# Designing a minibinder against Neobacillus cucumis ferredoxin

Target ferredoxin sequence: MTKKFTIVDRDTCIACGACFVSAPEVFEYDDDGISFVYLDKNQGNVEIPEESIEDVIEAYDGCPSGSIKISNEPFNSDPGKFE

Starting binder sequence: GKRSRAARAAARRAARYREAEEFFRRMDPEEVRELVEHFIRIHRRRREKLSRRNQRLVDEEIRAKREFRDTGRVPEEYLSLLYRIMQYYIRRNR

Structure prediction before any mutation:
């Protein structure tokens, strides 16, 4: 069983809303339209709920700027940690 | 397996598009215009802080929203996206 974590690179997000559409239980966007992982205020340290994993993968695949990151390890608030 | 998964995915896309069509058909056109213009302003503010590559992506988003505002035309996938963003925005600002 592999844990999965996700985070938004808020420096590259273009405010398109696609990730929220794909995974509304995981992503939210702020007043400037910039996405973030709601679960832990974008720290990337909370395991993605099992029921949301496919939706988060869809968000990852559909992000035009590549700002959604997925890993099997916690991000510790660093979207570039595994790049 | 795969054919069944593909069929369910297609059904979800069709349902999302039908909901979006219904929403925009019933909504006050002026309210739709105001919401679209609000999202365009968000894109413009964001644009200033992005790389040149991501500025081009934002410009595509603005162009699509302007085309929708002015003609009512966009690809089905984009209509569904606009619908869900507007619903979220409306809910959040209650």
């Amino acid at each position: 069983m592999t844990k999965k974590f996700t985070i938004v690179d808020r420096d590259t997000c273009i405010a398109c809303g696609a990730c929220f559409v794909s995974a509304p239980e995981v992503f939210e966007y702020d007043d400037d339209g910039i996405s973030f992982v709601y679960l832990d205020k974008n720290q990337g340290n909370v395991e993605i709920p099992e029921e949301s994993i496919e939706d988060v993968i869809e968000a990852y695949d559909g992000c035009p700027s590549g700002s959604i990151k997925i890993s099997n390890e916690p991000f510790n608030s660093d979207p570039g940690k595994f790049e | 397996g795969k054919r069944s998964r593909a069929a369910r995915a297609a059904a979800r896309r069709a349902a999302r598009y039908r909901e979006a069509e219904e929403f925009f058909r019933r909504m006050d056109p002026e309210e739709v215009r105001e919401l679209v213009e609000h999202f365009i302003r968000i894109h413009r503010r964001r644009r200033e802080k992005l790389s040149r590559r991501n500025q081009r992506l934002v410009d595509e988003e603005i162009r699509a929203k302007r085309e929708f505002r002015d003609t009512g035309r966009v690809p089905e996938e984009y209509l569904s996206l606009l619908y869900r963003i507007m619903q979220y925005y409306i809910r959040r600002n209650r």

All structures and binding outcomes here are computed predictions, untested by experiment.

## Round 1: N54S

Problem: Binder N54, in helix 3, hydrogen-bonds to the backbone of target T12 and rests against target I14. What happens with serine here?

Solution: The variant is less likely to bind, by the model, and the starting design remains the current lead. No reliable bound arrangement emerges. Serine can donate a hydrogen bond, but may be too short to reach the same backbone.

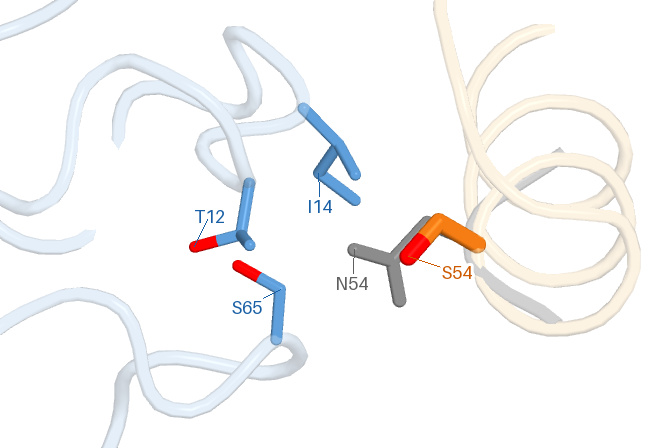
N54S beside target T12, I14 and S65, with the old side chain gray, the new one orange and target residues blue. Each close-up shows one of several predicted models, with close polar atoms joined by dashes; the text follows the consensus of the predictions, so the two can differ.

## Round 2: L50E

Problem: Binder L50, in the loop between helices 2 and 3, lies against target T12 and I14. How does glutamate fare?

Solution: A far weaker binder is expected, so leucine stays. The model cannot place the variant with confidence. Burying a charge against the greasy target I14 would probably cost hydration without supplying a partner in return.

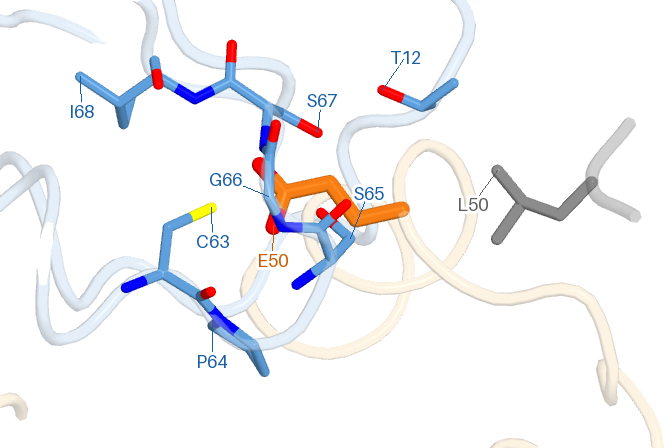
L50E overlaid on the earlier design's pose, with target T12 and C63 through I68.

## Round 3: N54V

Problem: Valine replaces binder N54, whose amide meets the target's T12 backbone beside I14. What does a nonpolar side chain do here?

Solution: By the model, binding becomes far less likely, and the mutation is dropped. Its contacts are uncertain. Valine's side chain cannot hydrogen-bond, and its branching near the backbone may also suit the helix poorly.

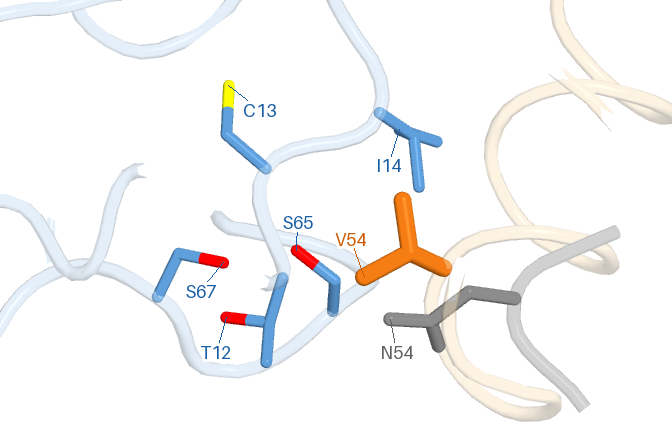
N54V superimposed on the earlier design's pose, with target T12, C13, I14, S65 and S67.

## Round 4: N54M

Problem: Methionine is longer and more flexible. How does it compare with binder N54 against target T12 and I14?

Solution: It is expected to give a weaker binder, and the current lead stands. No dependable complex is predicted. Any added nonpolar contact apparently fails to make up for the amide's hydrogen bond.

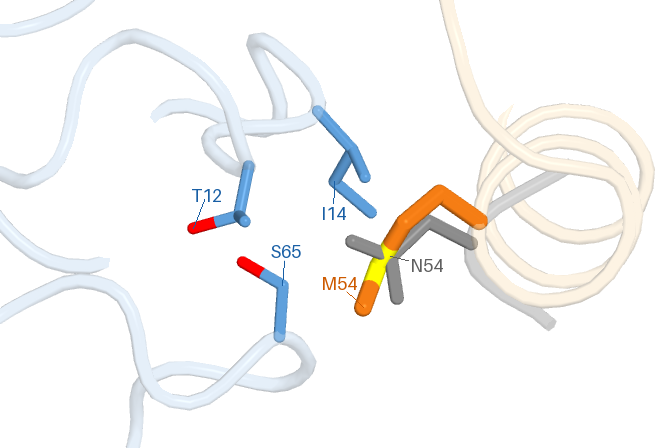
N54M with target T12, I14 and S65.

## Round 5: L50Y

Problem: What follows when binder L50, touching target T12 and I14, becomes tyrosine?

Solution: The variant is about as likely to bind, by the model, and is not adopted. Y50 contacts target C13 and I14 and hydrogen-bonds to the C13 backbone. Target D32 gains a contact with binder I42 and a salt bridge with binder R45, but binder R46 loses its hydrogen bonds to the target backbone at R10, D11 and C13. The gains and losses plausibly cancel.

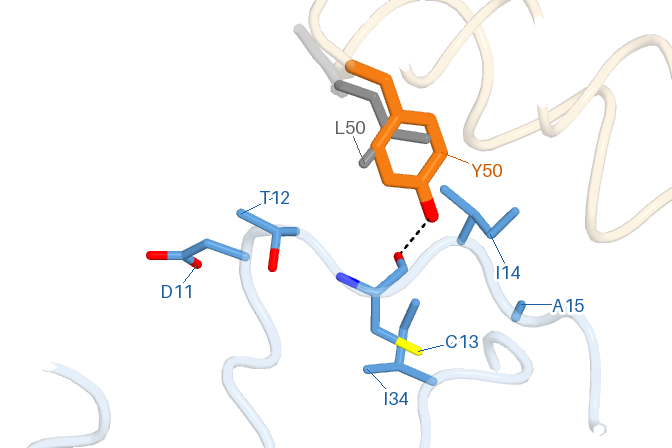
L50Y with target D11 through A15 and I34.

## Round 6: R46W

Problem: Binder R46, in helix 2, hydrogen-bonds to the backbone of target R10, D11 and C13 and leans on target I14 and I34. What does tryptophan do?

Solution: The model finds this variant far less likely to bind, so arginine is retained. No trustworthy placement results. Arginine's flexible arm presents a fan of hydrogen-bond donors to backbone carbonyls, which a bulky, rigid indole probably cannot imitate.

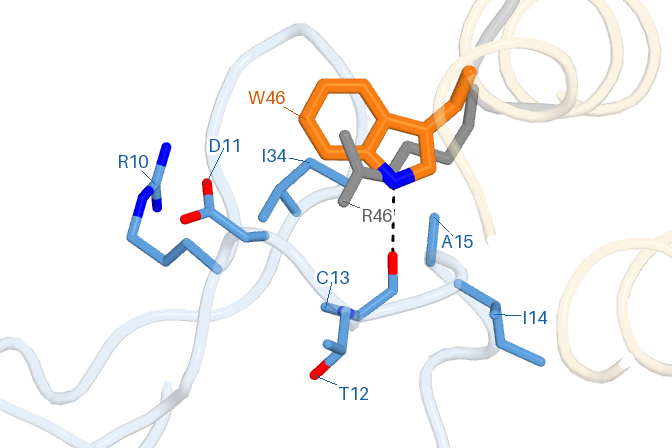
R46W with target R10 through A15 and I34.

## Round 7: Y89L

Problem: Binder Y89, in helix 4, only grazes target Y29. What is the effect of leucine?

Solution: Expected binding strength is about the same, and the current lead is kept. L89 has no consistent target partner, while binder R16 gains a salt bridge to target D55. The aromatic ring seems to contribute little.

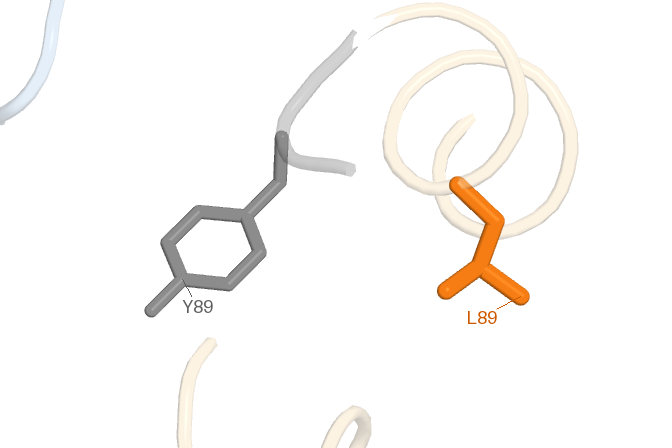
Y89L with the old binder overlaid on the new pose and no target residue near enough to draw.

## Round 8: N54H

Problem: Histidine offers a polar ring in place of binder N54, at the target's T12 backbone and I14. How does it fare?

Solution: The prediction is a weaker binder, so asparagine remains. The new contacts cannot be assigned reliably. Histidine can donate a hydrogen bond, so this result, alongside serine, valine and methionine, suggests that asparagine's size and geometry matter too.

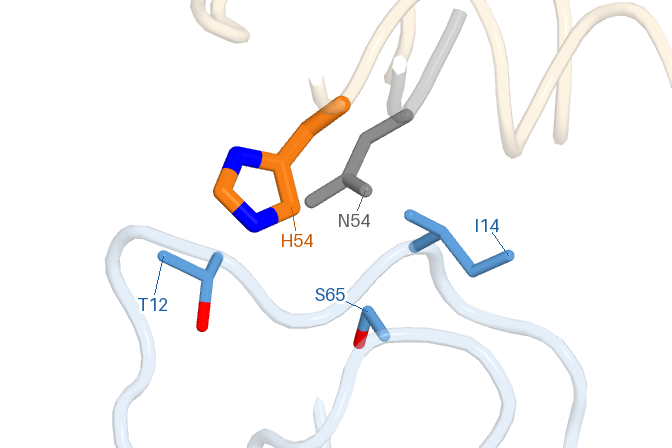
N54H with target T12, I14 and S65.

## Round 9: Y89H

Problem: What if binder Y89, at the edge of target Y29, becomes histidine?

Solution: Modelled likelihood of binding hardly moves, and tyrosine stays. H89 brushes target Y29 just as lightly. As with leucine, the position appears tolerant because it is peripheral.

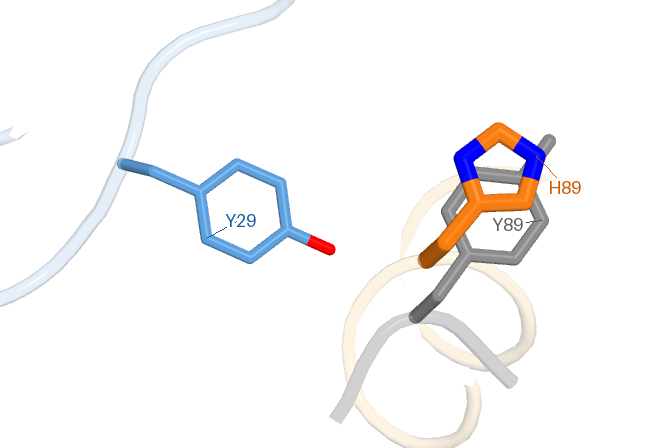
Y89H with target Y29.

## Round 10: R46Q

Problem: Glutamine replaces binder R46, which engages the target's R10, D11 and C13 backbone along with I14 and I34. What follows?

Solution: Binding is less likely, by the model, and the mutation is set aside. The bound position is unresolved. Glutamine is shorter and neutral, and like tryptophan it probably cannot span the carbonyls that arginine reaches.

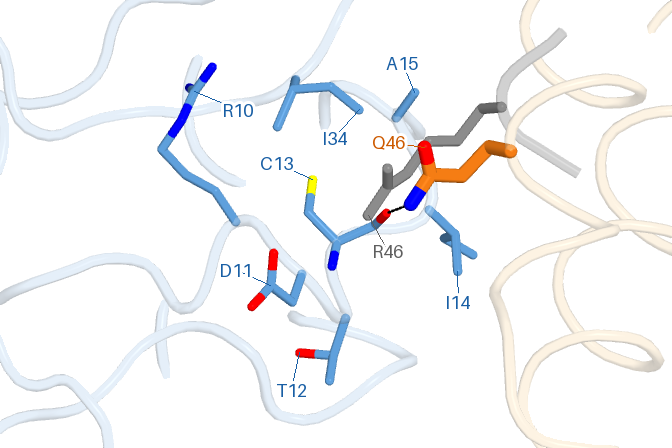
R46Q with target R10 through A15 and I34.

## Round 11: I42R

Problem: Binder I42, in helix 2, skims target A15, D31, D32 and G33. What does arginine do near these aspartates?

Solution: A much weaker binder is expected, leaving the current lead unchanged. With no credible complex, contacts cannot explain why. Despite the nearby negative charges, arginine may crowd the interface or disturb the binder's own packing.

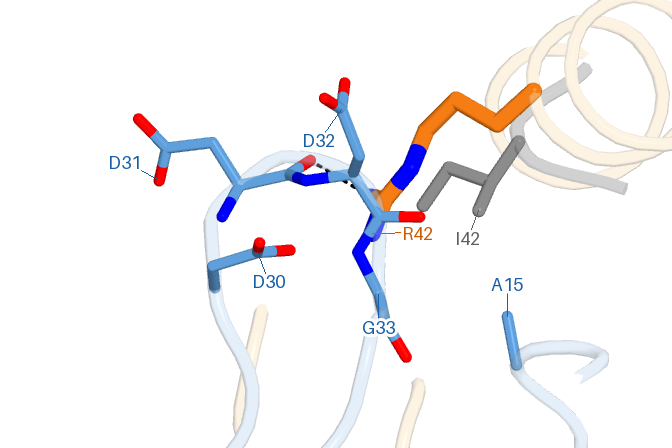
I42R with target A15 and D30 through G33.

## Round 12: L57P

Problem: Binder L57, in helix 3, sits against target I14, P64 and S65. How does proline compare?

Solution: The variant is less likely to bind, by the model, so leucine stays. P57 still touches target I14 and P64 but loses S65, and binder N54 loses its hydrogen bond to target T12. Binder R12 gains a salt bridge to target E58, and binder R16 and R91 meet target V21 and E28, respectively. Proline lacks a backbone NH and may distort the helix near binder N54, outweighing these additions.

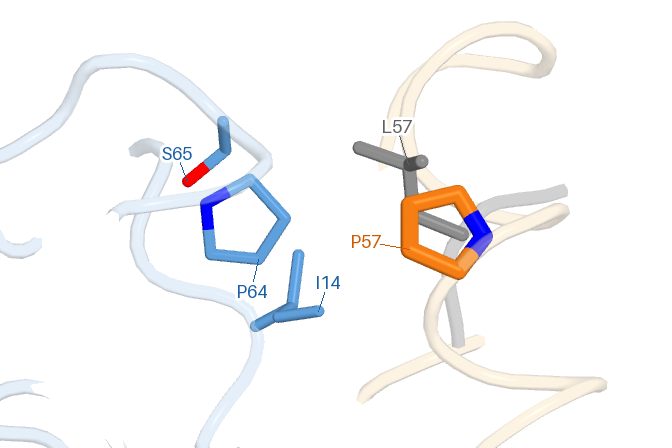
L57P with target I14, P64 and S65.

## Round 13: L79R

Problem: Binder L79, in helix 4, makes no lasting contact with the target. What happens when it becomes arginine?

Solution: The variant is expected to be a far stronger binder and becomes the current lead. R79 also lacks a regular target partner, and binder L57 loses its contact with target I14, so the contacts do not explain the gain. Replacing a greasy side chain with a charged one might change how helix 4 settles within the binder.

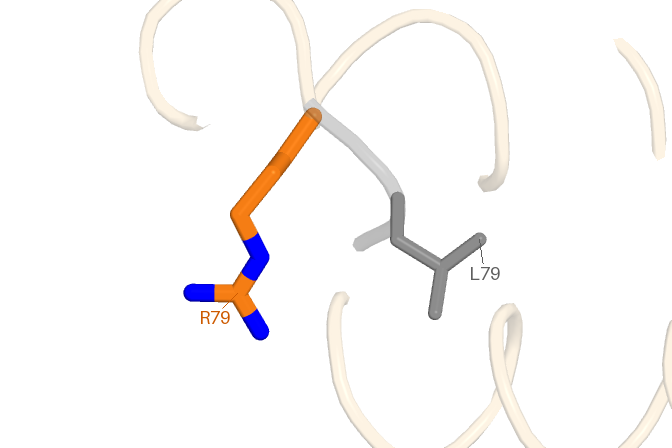
L79R, with no target residue close enough to draw.

## Round 14: I42R

Problem: With L79R in place, binder I42 lightly touches target A15, D31 and D32. How does arginine fare in this background?

Solution: By the model, it is far less likely to bind than the current lead, which keeps isoleucine. Again the complex is too uncertain to interpret. The repeat suggests a local difficulty with arginine that L79R does not relieve.

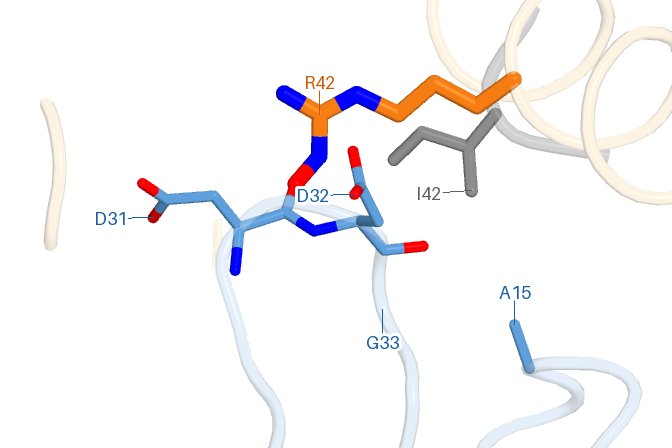
I42R with target A15, D31, D32 and G33.

## Round 15: R84V

Problem: Binder R84, in helix 4, contacts target V21 in the starting design but lies against target G17 and Y29 in the current lead. What does valine do?

Solution: Binding is more likely, by the model, and R84V joins L79R in the current lead. V84 keeps the contacts with target G17 and Y29, and binder L57 regains target I14. A compact nonpolar group probably fits this glycine and aromatic surface without the cost of partly burying a long, charged side chain.

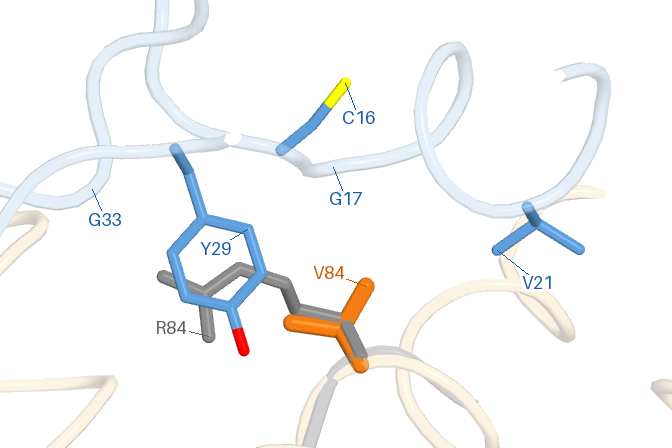
R84V with target C16, G17, V21, Y29 and G33.

## Round 16: E61Q

Problem: Binder E61, in helix 3, rests on target C16. What comes of glutamine, similar in shape but neutral?

Solution: The result is expected to be a weaker binder, so glutamate is kept. Q61 still touches target C16, leaving the difference unexplained by contacts. The negative charge may help stabilize this arginine-rich binder.

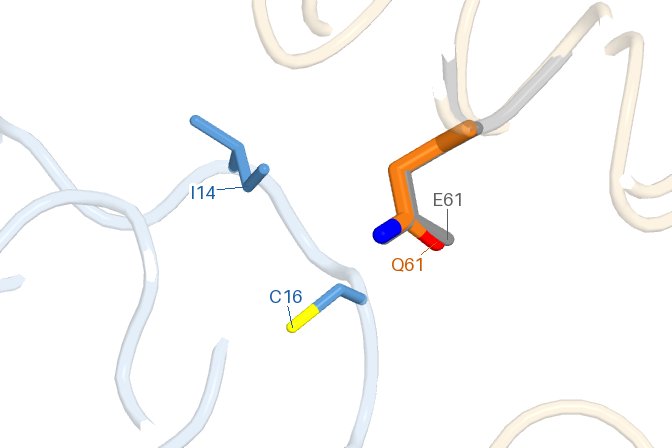
E61Q with target I14 and C16.

## Round 17: Y88H

Problem: Binder Y88, in helix 4, engages target F20, E28 and Y29 in the starting design but only brushes Y29 in the current lead. What does histidine change?

Solution: The model rates binding about equally likely, and the mutation is not carried forward. H88 keeps the same faint contact with target Y29, suggesting that little now depends on this ring.

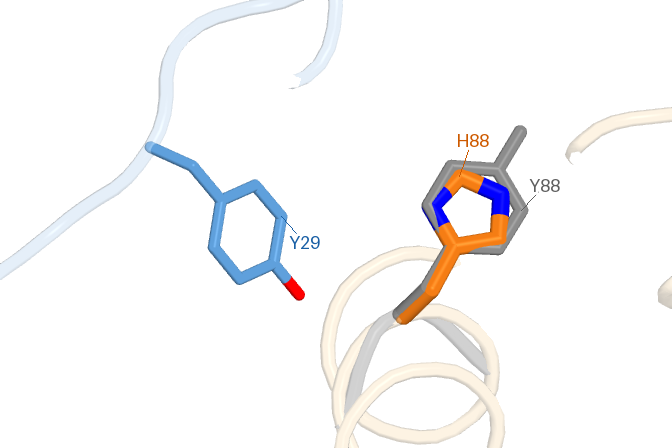
Y88H with target Y29.

## The final design: L79R and R84V

The best design overall carries L79R and R84V and is expected to be a far stronger binder than the start, with a confidently predicted interface.

Final binder sequence: GKRSRAARAAARRAARYREAEEFFRRMDPEEVRELVEHFIRIHRRRREKLSRRNQRLVDEEIRAKREFRDTGRVPEEYRSLLYVIMQYYIRRNR

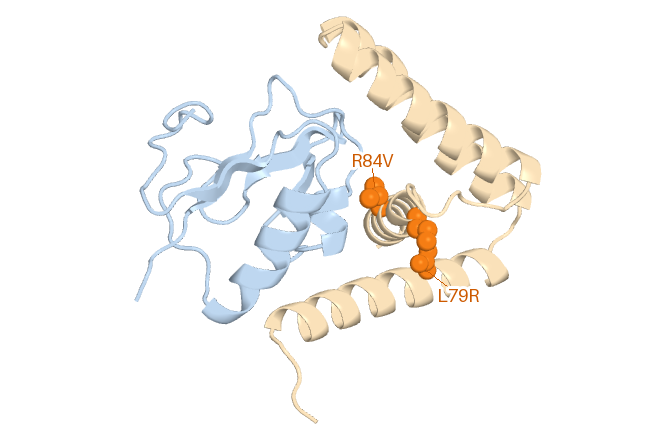
The final complex, with the target pale blue, the binder pale orange and the L79R and R84V side chains as orange spheres.

## What this target wants from a binder

The predictions favor precise hydrogen bonds to the backbone of the target loop from R10 to I14. Binder R46 supplies long, charged reach, N54 a short amide, and H43 a further bond that no round tests. Nonpolar binder L50, L57 and V58 surround target I14, with tyrosine tolerated at position 50. Beside target C16, binder position 61 prefers glutamate to glutamine.

On helix 4, the model favors compact, nonpolar V84 against target G17 and Y29, and arginine over leucine at position 79, away from direct contact. Binder S80, Y83 and Q87 cover the target's A18, F20 and V21 patch. Binder R12, R13 and R91 form salt bridges with target D55, E58 and E28, respectively, though their individual worth is untested. Binder positions 88 and 89 accept the mutations tried.

The predictions argue against replacing binder R46 or N54, and against glutamate at position 50, proline at 57 or arginine at 42, even with target aspartates close to that last position.